The target is a DNA-binding LytR/AlgR family response regulator from Bacteroidota, possibly a single domain of it.

Target sequence: MPEQELRQENQTAVTISDSMDLSFLYFRYDRKMVKVMLNDIQYIESLKDYVRINTTKGPVITKYAITSLEAVLPSLSFIRVHRSYLVSLDKIDSYTQDEISIANIIMPIGKMYRMQVLGILTQSNS

Starting binder sequence: QRPTLEGKAEATPRQAEIFERIYAENGGLRLSLEEIADRVARQVFEELDRLGDDEPMVIYFRIRLQ

This is the structural model for those sequences.
Amino acid sequence: MPEQELRQENQTAVTISDSMDLSFLYFRYDRKMVKVMLNDIQYIESLKDYVRINTTKGPVITKYAITSLEAVLPSLSFIRVHRSYLVSLDKIDSYTQDEISIANIIMPIGKMYRMQVLGILTQSNS
Amino acid sequence: QRPTLEGKAEATPRQAEIFERIYAENGGLRLSLEEIADRVARQVFEELDRLGDDEPMVIYFRIRLQ
């Protein structure tokens, strides 16, 4: 089937070199296309069969698995902190051993994620 | 410099073909690389629509300085 030539089971990432670093996603759901700039993403929440991508320009809700989205996004910029949350490192306001604060929203750090997450956060912040 | 395809998951051969054609037709003189990416994503999604494929998909683009 020709559609097998257009998609991999996971995702396609295309890098185009230019004079400025810009990264963005195109989501396809229900025959619609939504473009999301990575710099606008604050955090991503898993909602069953959907993700809510919380951006500085408002939420984007699309049918997609958070584990698949985690695999597409740059691991130096986004980290999985909970089975339900993927966060932008640049947008973290503060954290404790159990919680992360972004844009006045507090979310938990999952027990299975704690060691790696805190390791990364203590290397890169105040 | 010439754009290259790279990232965590490589583009499929058909996606790479679509990119190269759109870039060759538009990239040198008229469209920014972001506008080329918009057209590539739109064409990929429209081709899937024409084939009756309605599965969710995401395409990640990164325009990187050289």

All the structures and effects described here come from computational prediction, and none was measured.

## Trial 1: L65→I

L65→I, in the binder's C-terminal tail, left the ranking about the same. Leucine had rested on target S19 and M20, with a backbone hydrogen bond to D21, while isoleucine only grazed S17, D18 and S19. The tail's contacts seemed to matter little, and the starting design remained the template.

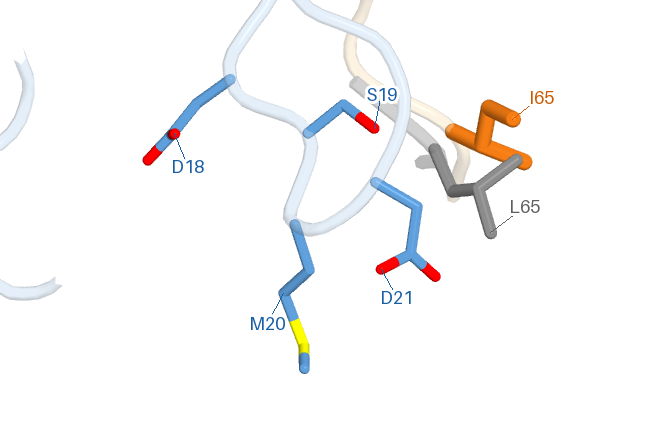
L65→I near target D18, S19, M20 and D21, with the old side chain gray, the new one orange and target residues blue. The close-ups each come from a single predicted structure, whose polar contacts are dashed; a bond that most other predictions lack is treated as absent in the text.

## Trial 2: F45→L

With F45→L, in the binder's second helix, the modelled interaction became much weaker. The phenylalanine ring had covered target Y26, F27, R28 and M33. A shorter, branched side chain may fit that surface poorly, but the variant could not be placed reliably enough to tell.

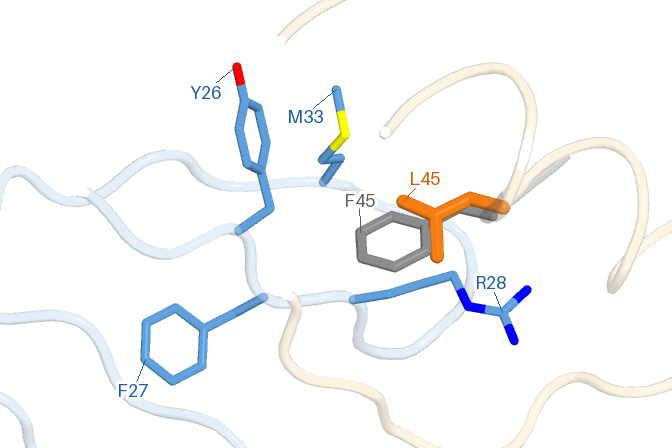
F45→L beside target Y26, F27, R28 and M33.

## Trial 3: E55→Y

E55→Y, in the loop after the second helix, ranked lower. The glutamate's backbone had hydrogen-bonded to target R7 and R28, whereas tyrosine only brushed R28, and the binder shifted. Replacing an acid with a bulky ring near two arginines may have unsettled the loop.

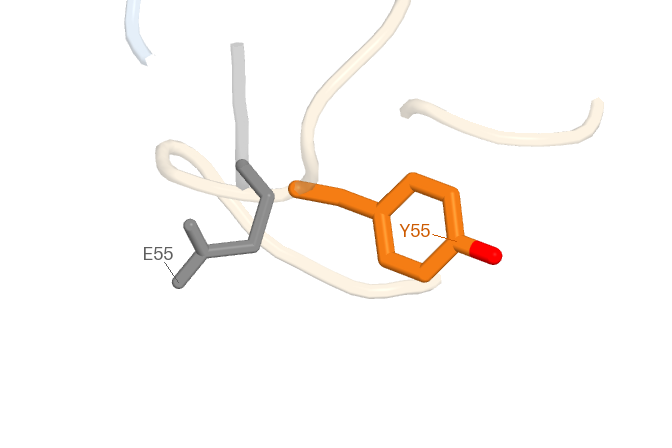
E55→Y, with the old binder laid onto the new pose and no target residue close enough to draw.

## Trial 4: G52→W

The design ranked far lower with G52→W, in the same loop. Glycine had made no lasting target contact, and the variant had no dependable placement. Glycine permits backbone angles that other residues disfavor, so tryptophan may have distorted the turn or simply lacked room.

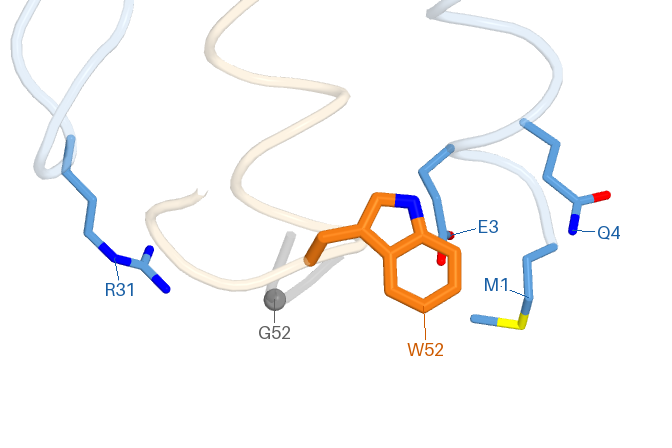
G52→W, laid onto the earlier design's pose, near target M1, E3, Q4 and R31.

## Trial 5: D53→Q

D53→Q, the next position in the loop, weakened the modelled interaction. Aspartate had formed salt bridges with target R7 and R28. Neutral glutamine hydrogen-bonded to R28 but could not pair charges, and binder E55 and P56 lost their backbone bonds to R7. The negative charge probably helped secure this loop.

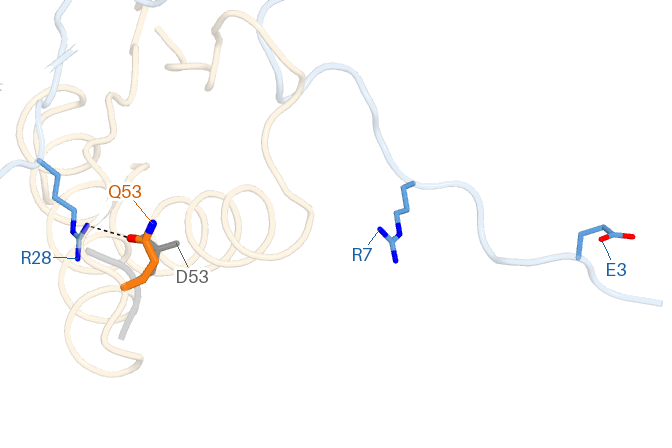
D53→Q near target E3, R7 and R28.

## Trial 6: F45→M

F45→M ranked below the template. Methionine retained the ring's contacts with target Y26, R28 and M33 but missed F27, and binder R42 came away from M33. A flexible nonpolar chain was apparently an incomplete substitute at this helix position.

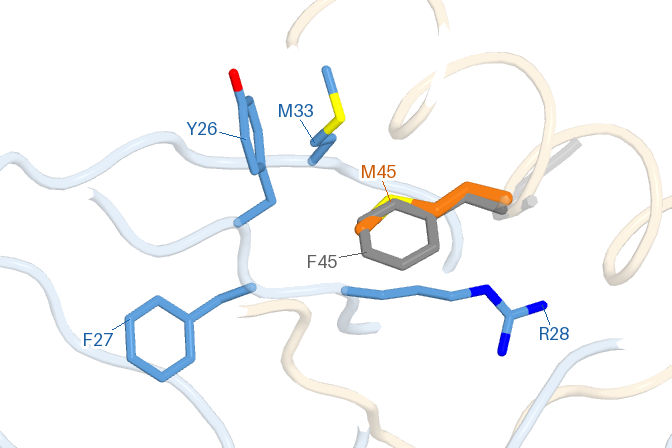
F45→M beside target Y26, F27, R28 and M33.

## Trial 7: E10→L

The modelled interaction grew stronger with E10→L, in the binder's first strand, and this variant became the template. Glutamate had made a backbone hydrogen bond to target Q8, while leucine lay against S68 on a target helix.

The whole binder shifted, bringing its K8 onto target V72, P56 onto Y64 and I59 onto Y26, while its T12 and R14 gave up contacts with target E5 and L6. Leucine plausibly suited the largely nonpolar helix surface better than a charge did, though the gain may have come from the rearrangement as a whole.

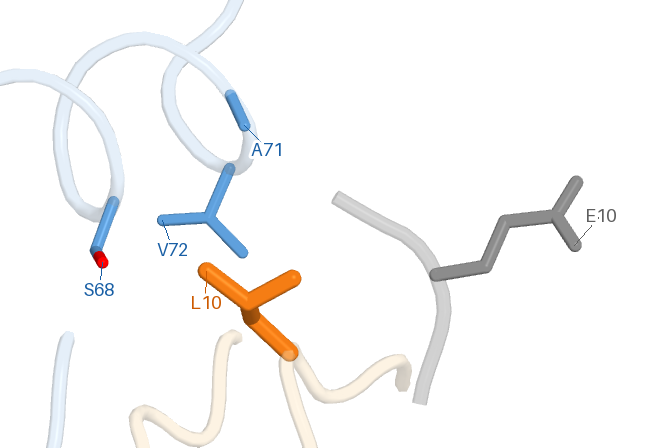
E10→L, with the old binder laid onto the new pose, near target S68, A71 and V72.

## Trial 8: I63→A

I63→A, near the end of the binder's second strand, made no real difference to the ranking and was not kept. Alanine lost isoleucine's packing against target F24 but preserved the backbone pairing with L22. That pairing appeared to count for more than the side chain.

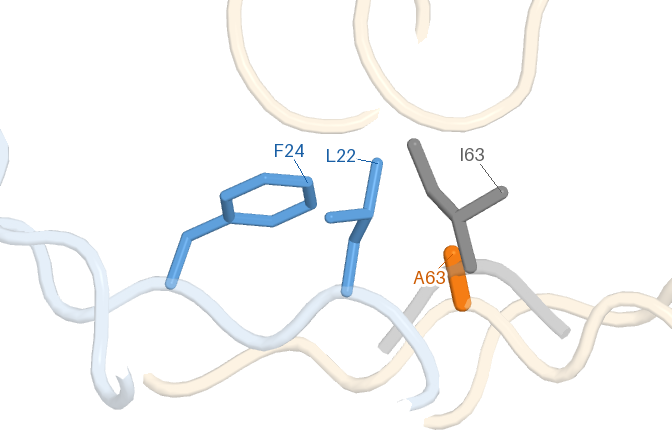
I63→A beside target L22 and F24.

## Trial 9: F61→K

F61→K, in the same strand, made the modelled interaction far weaker. Like phenylalanine, lysine paired with the backbone of target F24 and lay against F24 and Y26. However, the binder moved, and its L48 and E55 lost their contacts with target R28. A charged chain probably sat poorly against two aromatic rings, even though it touched both.

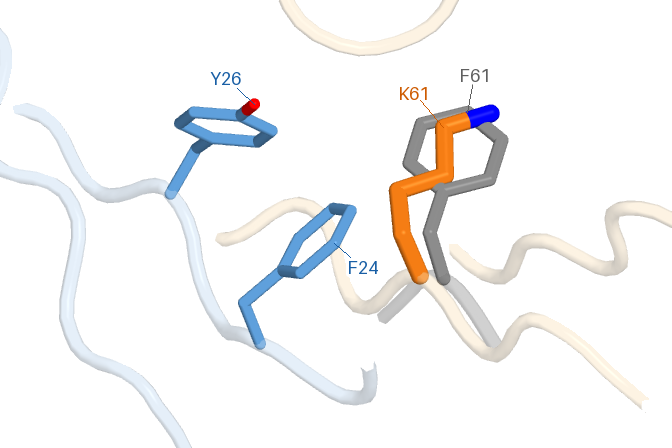
F61→K against target F24 and Y26.

## Trial 10: I63→H

I63→H lowered the ranking. Histidine touched target L22 but lost isoleucine's backbone pairing with it and the packing on F24. Farther along the strand, binder I59 left target Y26, and Y60 lost its hydrogen bond to S23. Since alanine had been tolerated, the likely problem was a polar ring disturbing the strand pairing.

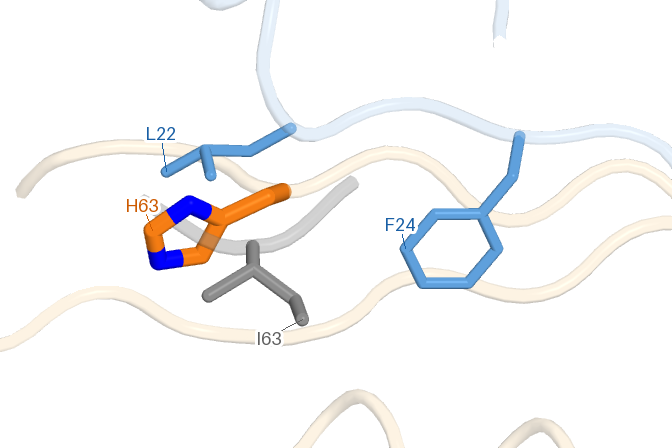
I63→H beside target L22 and F24.

## Trial 11: Q66→S

At the binder's last residue, Q66→S gave a weaker modelled interaction. Neither side chain held a steady target contact, so local chemistry did not explain the result. The binder did shift, regaining the contacts of its T12 with target E5 and losing those of L10 with S68, P56 with Y64 and I59 with Y26. This partly reversed the rearrangement of trial 7.

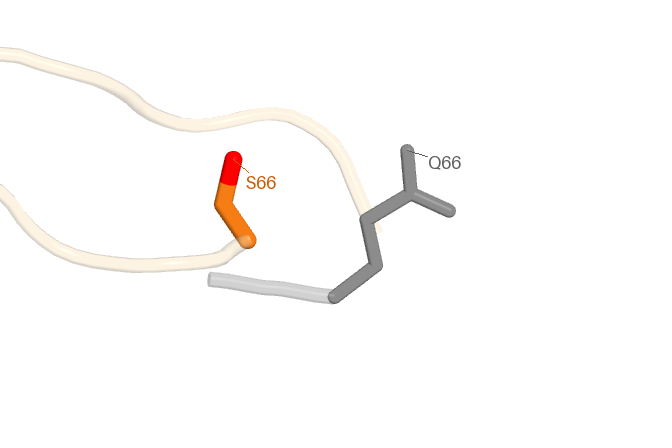
Q66→S, with the old binder laid onto the new pose and no target residue close enough to draw.

## Trial 12: L65→F

The ranking was essentially unchanged by L65→F, and the template stayed. Here leucine had only skimmed target M20 and D21, and phenylalanine did the same with S17 and M20. As in trial 1, the tail seemed too loosely engaged for side-chain shape to matter.

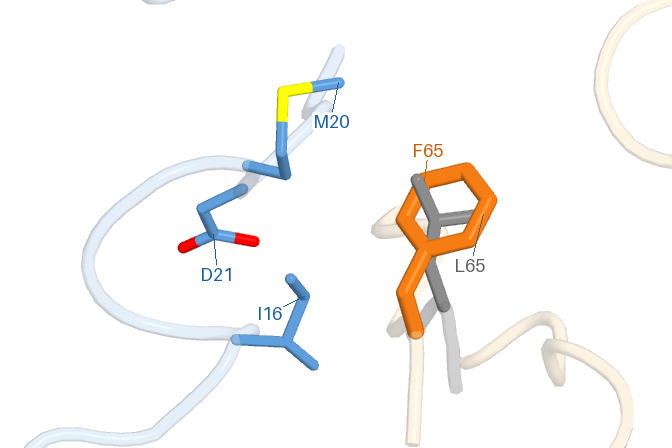
L65→F near target I16, M20 and D21.

## Trial 13: Q1→Y

Q1→Y, at the binder's N-terminus, ranked level with the template and was not carried forward. Neither residue made a persistent target contact, so the added ring apparently had nothing to settle on.

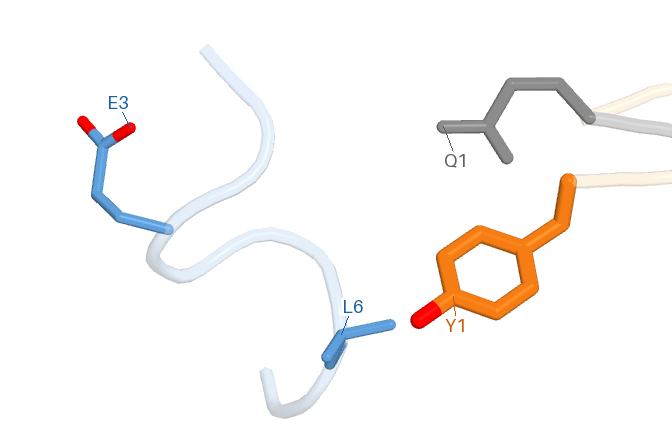
Q1→Y near target E3 and L6.

## Trial 14: L48→K

With L48→K, in the second helix, the design ranked lower. Leucine had packed against target R28, whereas lysine found no stable partner. The binder shifted, and its D53 and E55 lost their backbone hydrogen bonds to R28. Repulsion between lysine and arginine, along with the lost packing, is a plausible cause.

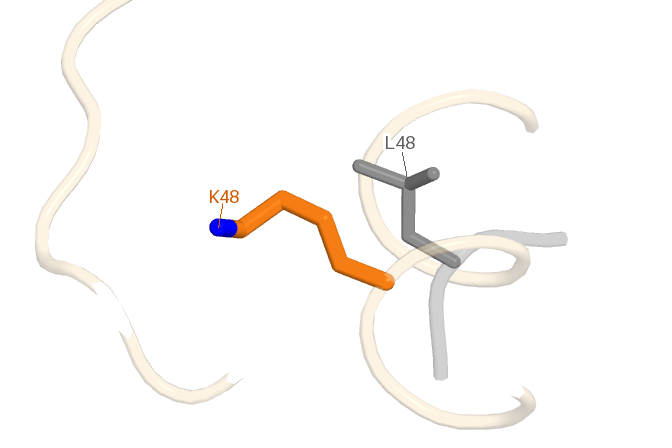
L48→K, with the old binder laid onto the new pose and no target residue close enough to draw.

## Trial 15: E34→D

E34→D, early in the second helix, left the modelled interaction about as strong, and the template was retained. The shorter acid no longer packed on target F24 but kept the salt bridge with K35. Reaching that charge seemed more relevant than side-chain length.

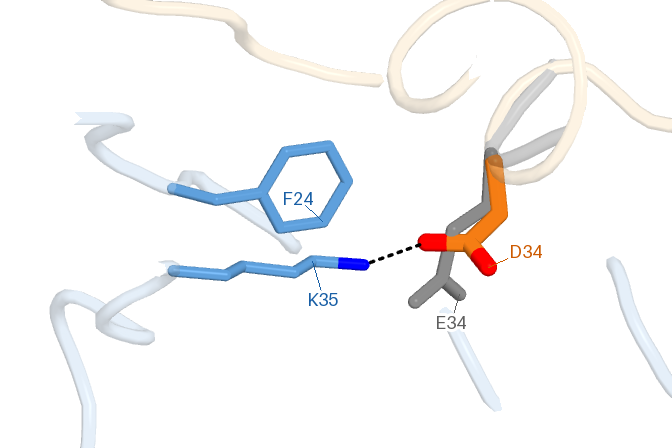
E34→D, with the old binder laid onto the new pose, near target F24 and K35.

## Trial 16: F45→N

F45→N ranked higher and became the template, joining E10→L. The ring had packed on target Y26, F27, R28 and M33. Asparagine kept only M33 as a packing partner, but hydrogen-bonded to R28 and to the backbone of R31. Elsewhere, binder L10 gained contacts with target L69 and V72, and K8 bonded to the V72 backbone, while D49 lost its salt bridge with R28.

The amide's hydrogen bonds probably more than replaced the ring's packing, something the side chains of leucine and methionine could not offer. Those two were tested before E10→L, however, so the comparison is imperfect.

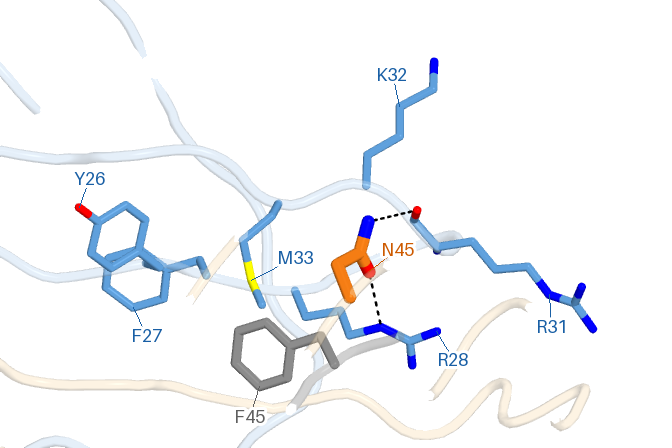
F45→N among target Y26, F27, R28, R31, K32 and M33.

## Trial 17: D49→E

D49→E, one helical turn farther on, had no clear effect on the ranking and was not adopted. Aspartate had formed a salt bridge with target R31, while the longer glutamate only brushed R28 and R31. That single bridge appeared dispensable, at least with an acid still nearby.

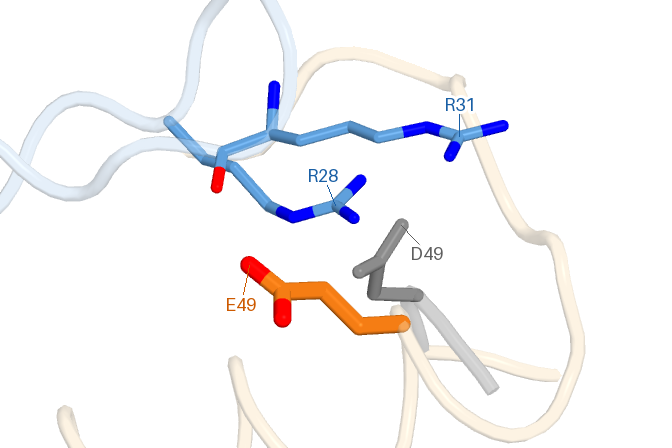
D49→E near target R28 and R31.

## The final design and what the target wants

The best design carried E10→L/F45→N. It ranked far above the start, and its interface was predicted with confidence.

Final sequence: QRPTLEGKALATPRQAEIFERIYAENGGLRLSLEEIADRVARQVNEELDRLGDDEPMVIYFRIRLQ

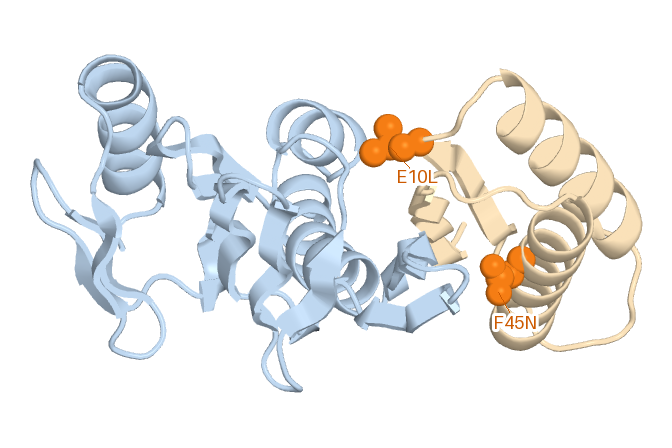
The whole final complex, with the target pale blue, the binder pale orange and the side chains that differ from the start as orange spheres.

The predictions favor a binder that extends the target's sheet, with the backbones of binder M57, I59, F61 and I63 pairing with target R28, Y26, F24 and L22. Position 61 did much better with an aromatic ring than with lysine against target F24 and Y26. Position 63 could be as small as alanine, provided the pairing survived.

Around target R28 and R31, the predictions favor a hydrogen-bonding amide at binder position 45, a nonpolar side chain at 48, glycine at 52 and acids at 53 and 55. Either acid served at binder position 34, opposite target K35. Leucine at binder position 10 supplied a further nonpolar patch, packing on target Y64, S68, L69 and V72 in the final model.

The changes to avoid, by these predictions, are lysine at binder positions 48 or 61, bulky rings at 52 or 55, loss of the charge at 53, histidine at 63, and leucine or methionine at 45. The binder's ends offered no gain, and the drop with Q66→S showed that even a residue without steady contacts could alter the modelled pose.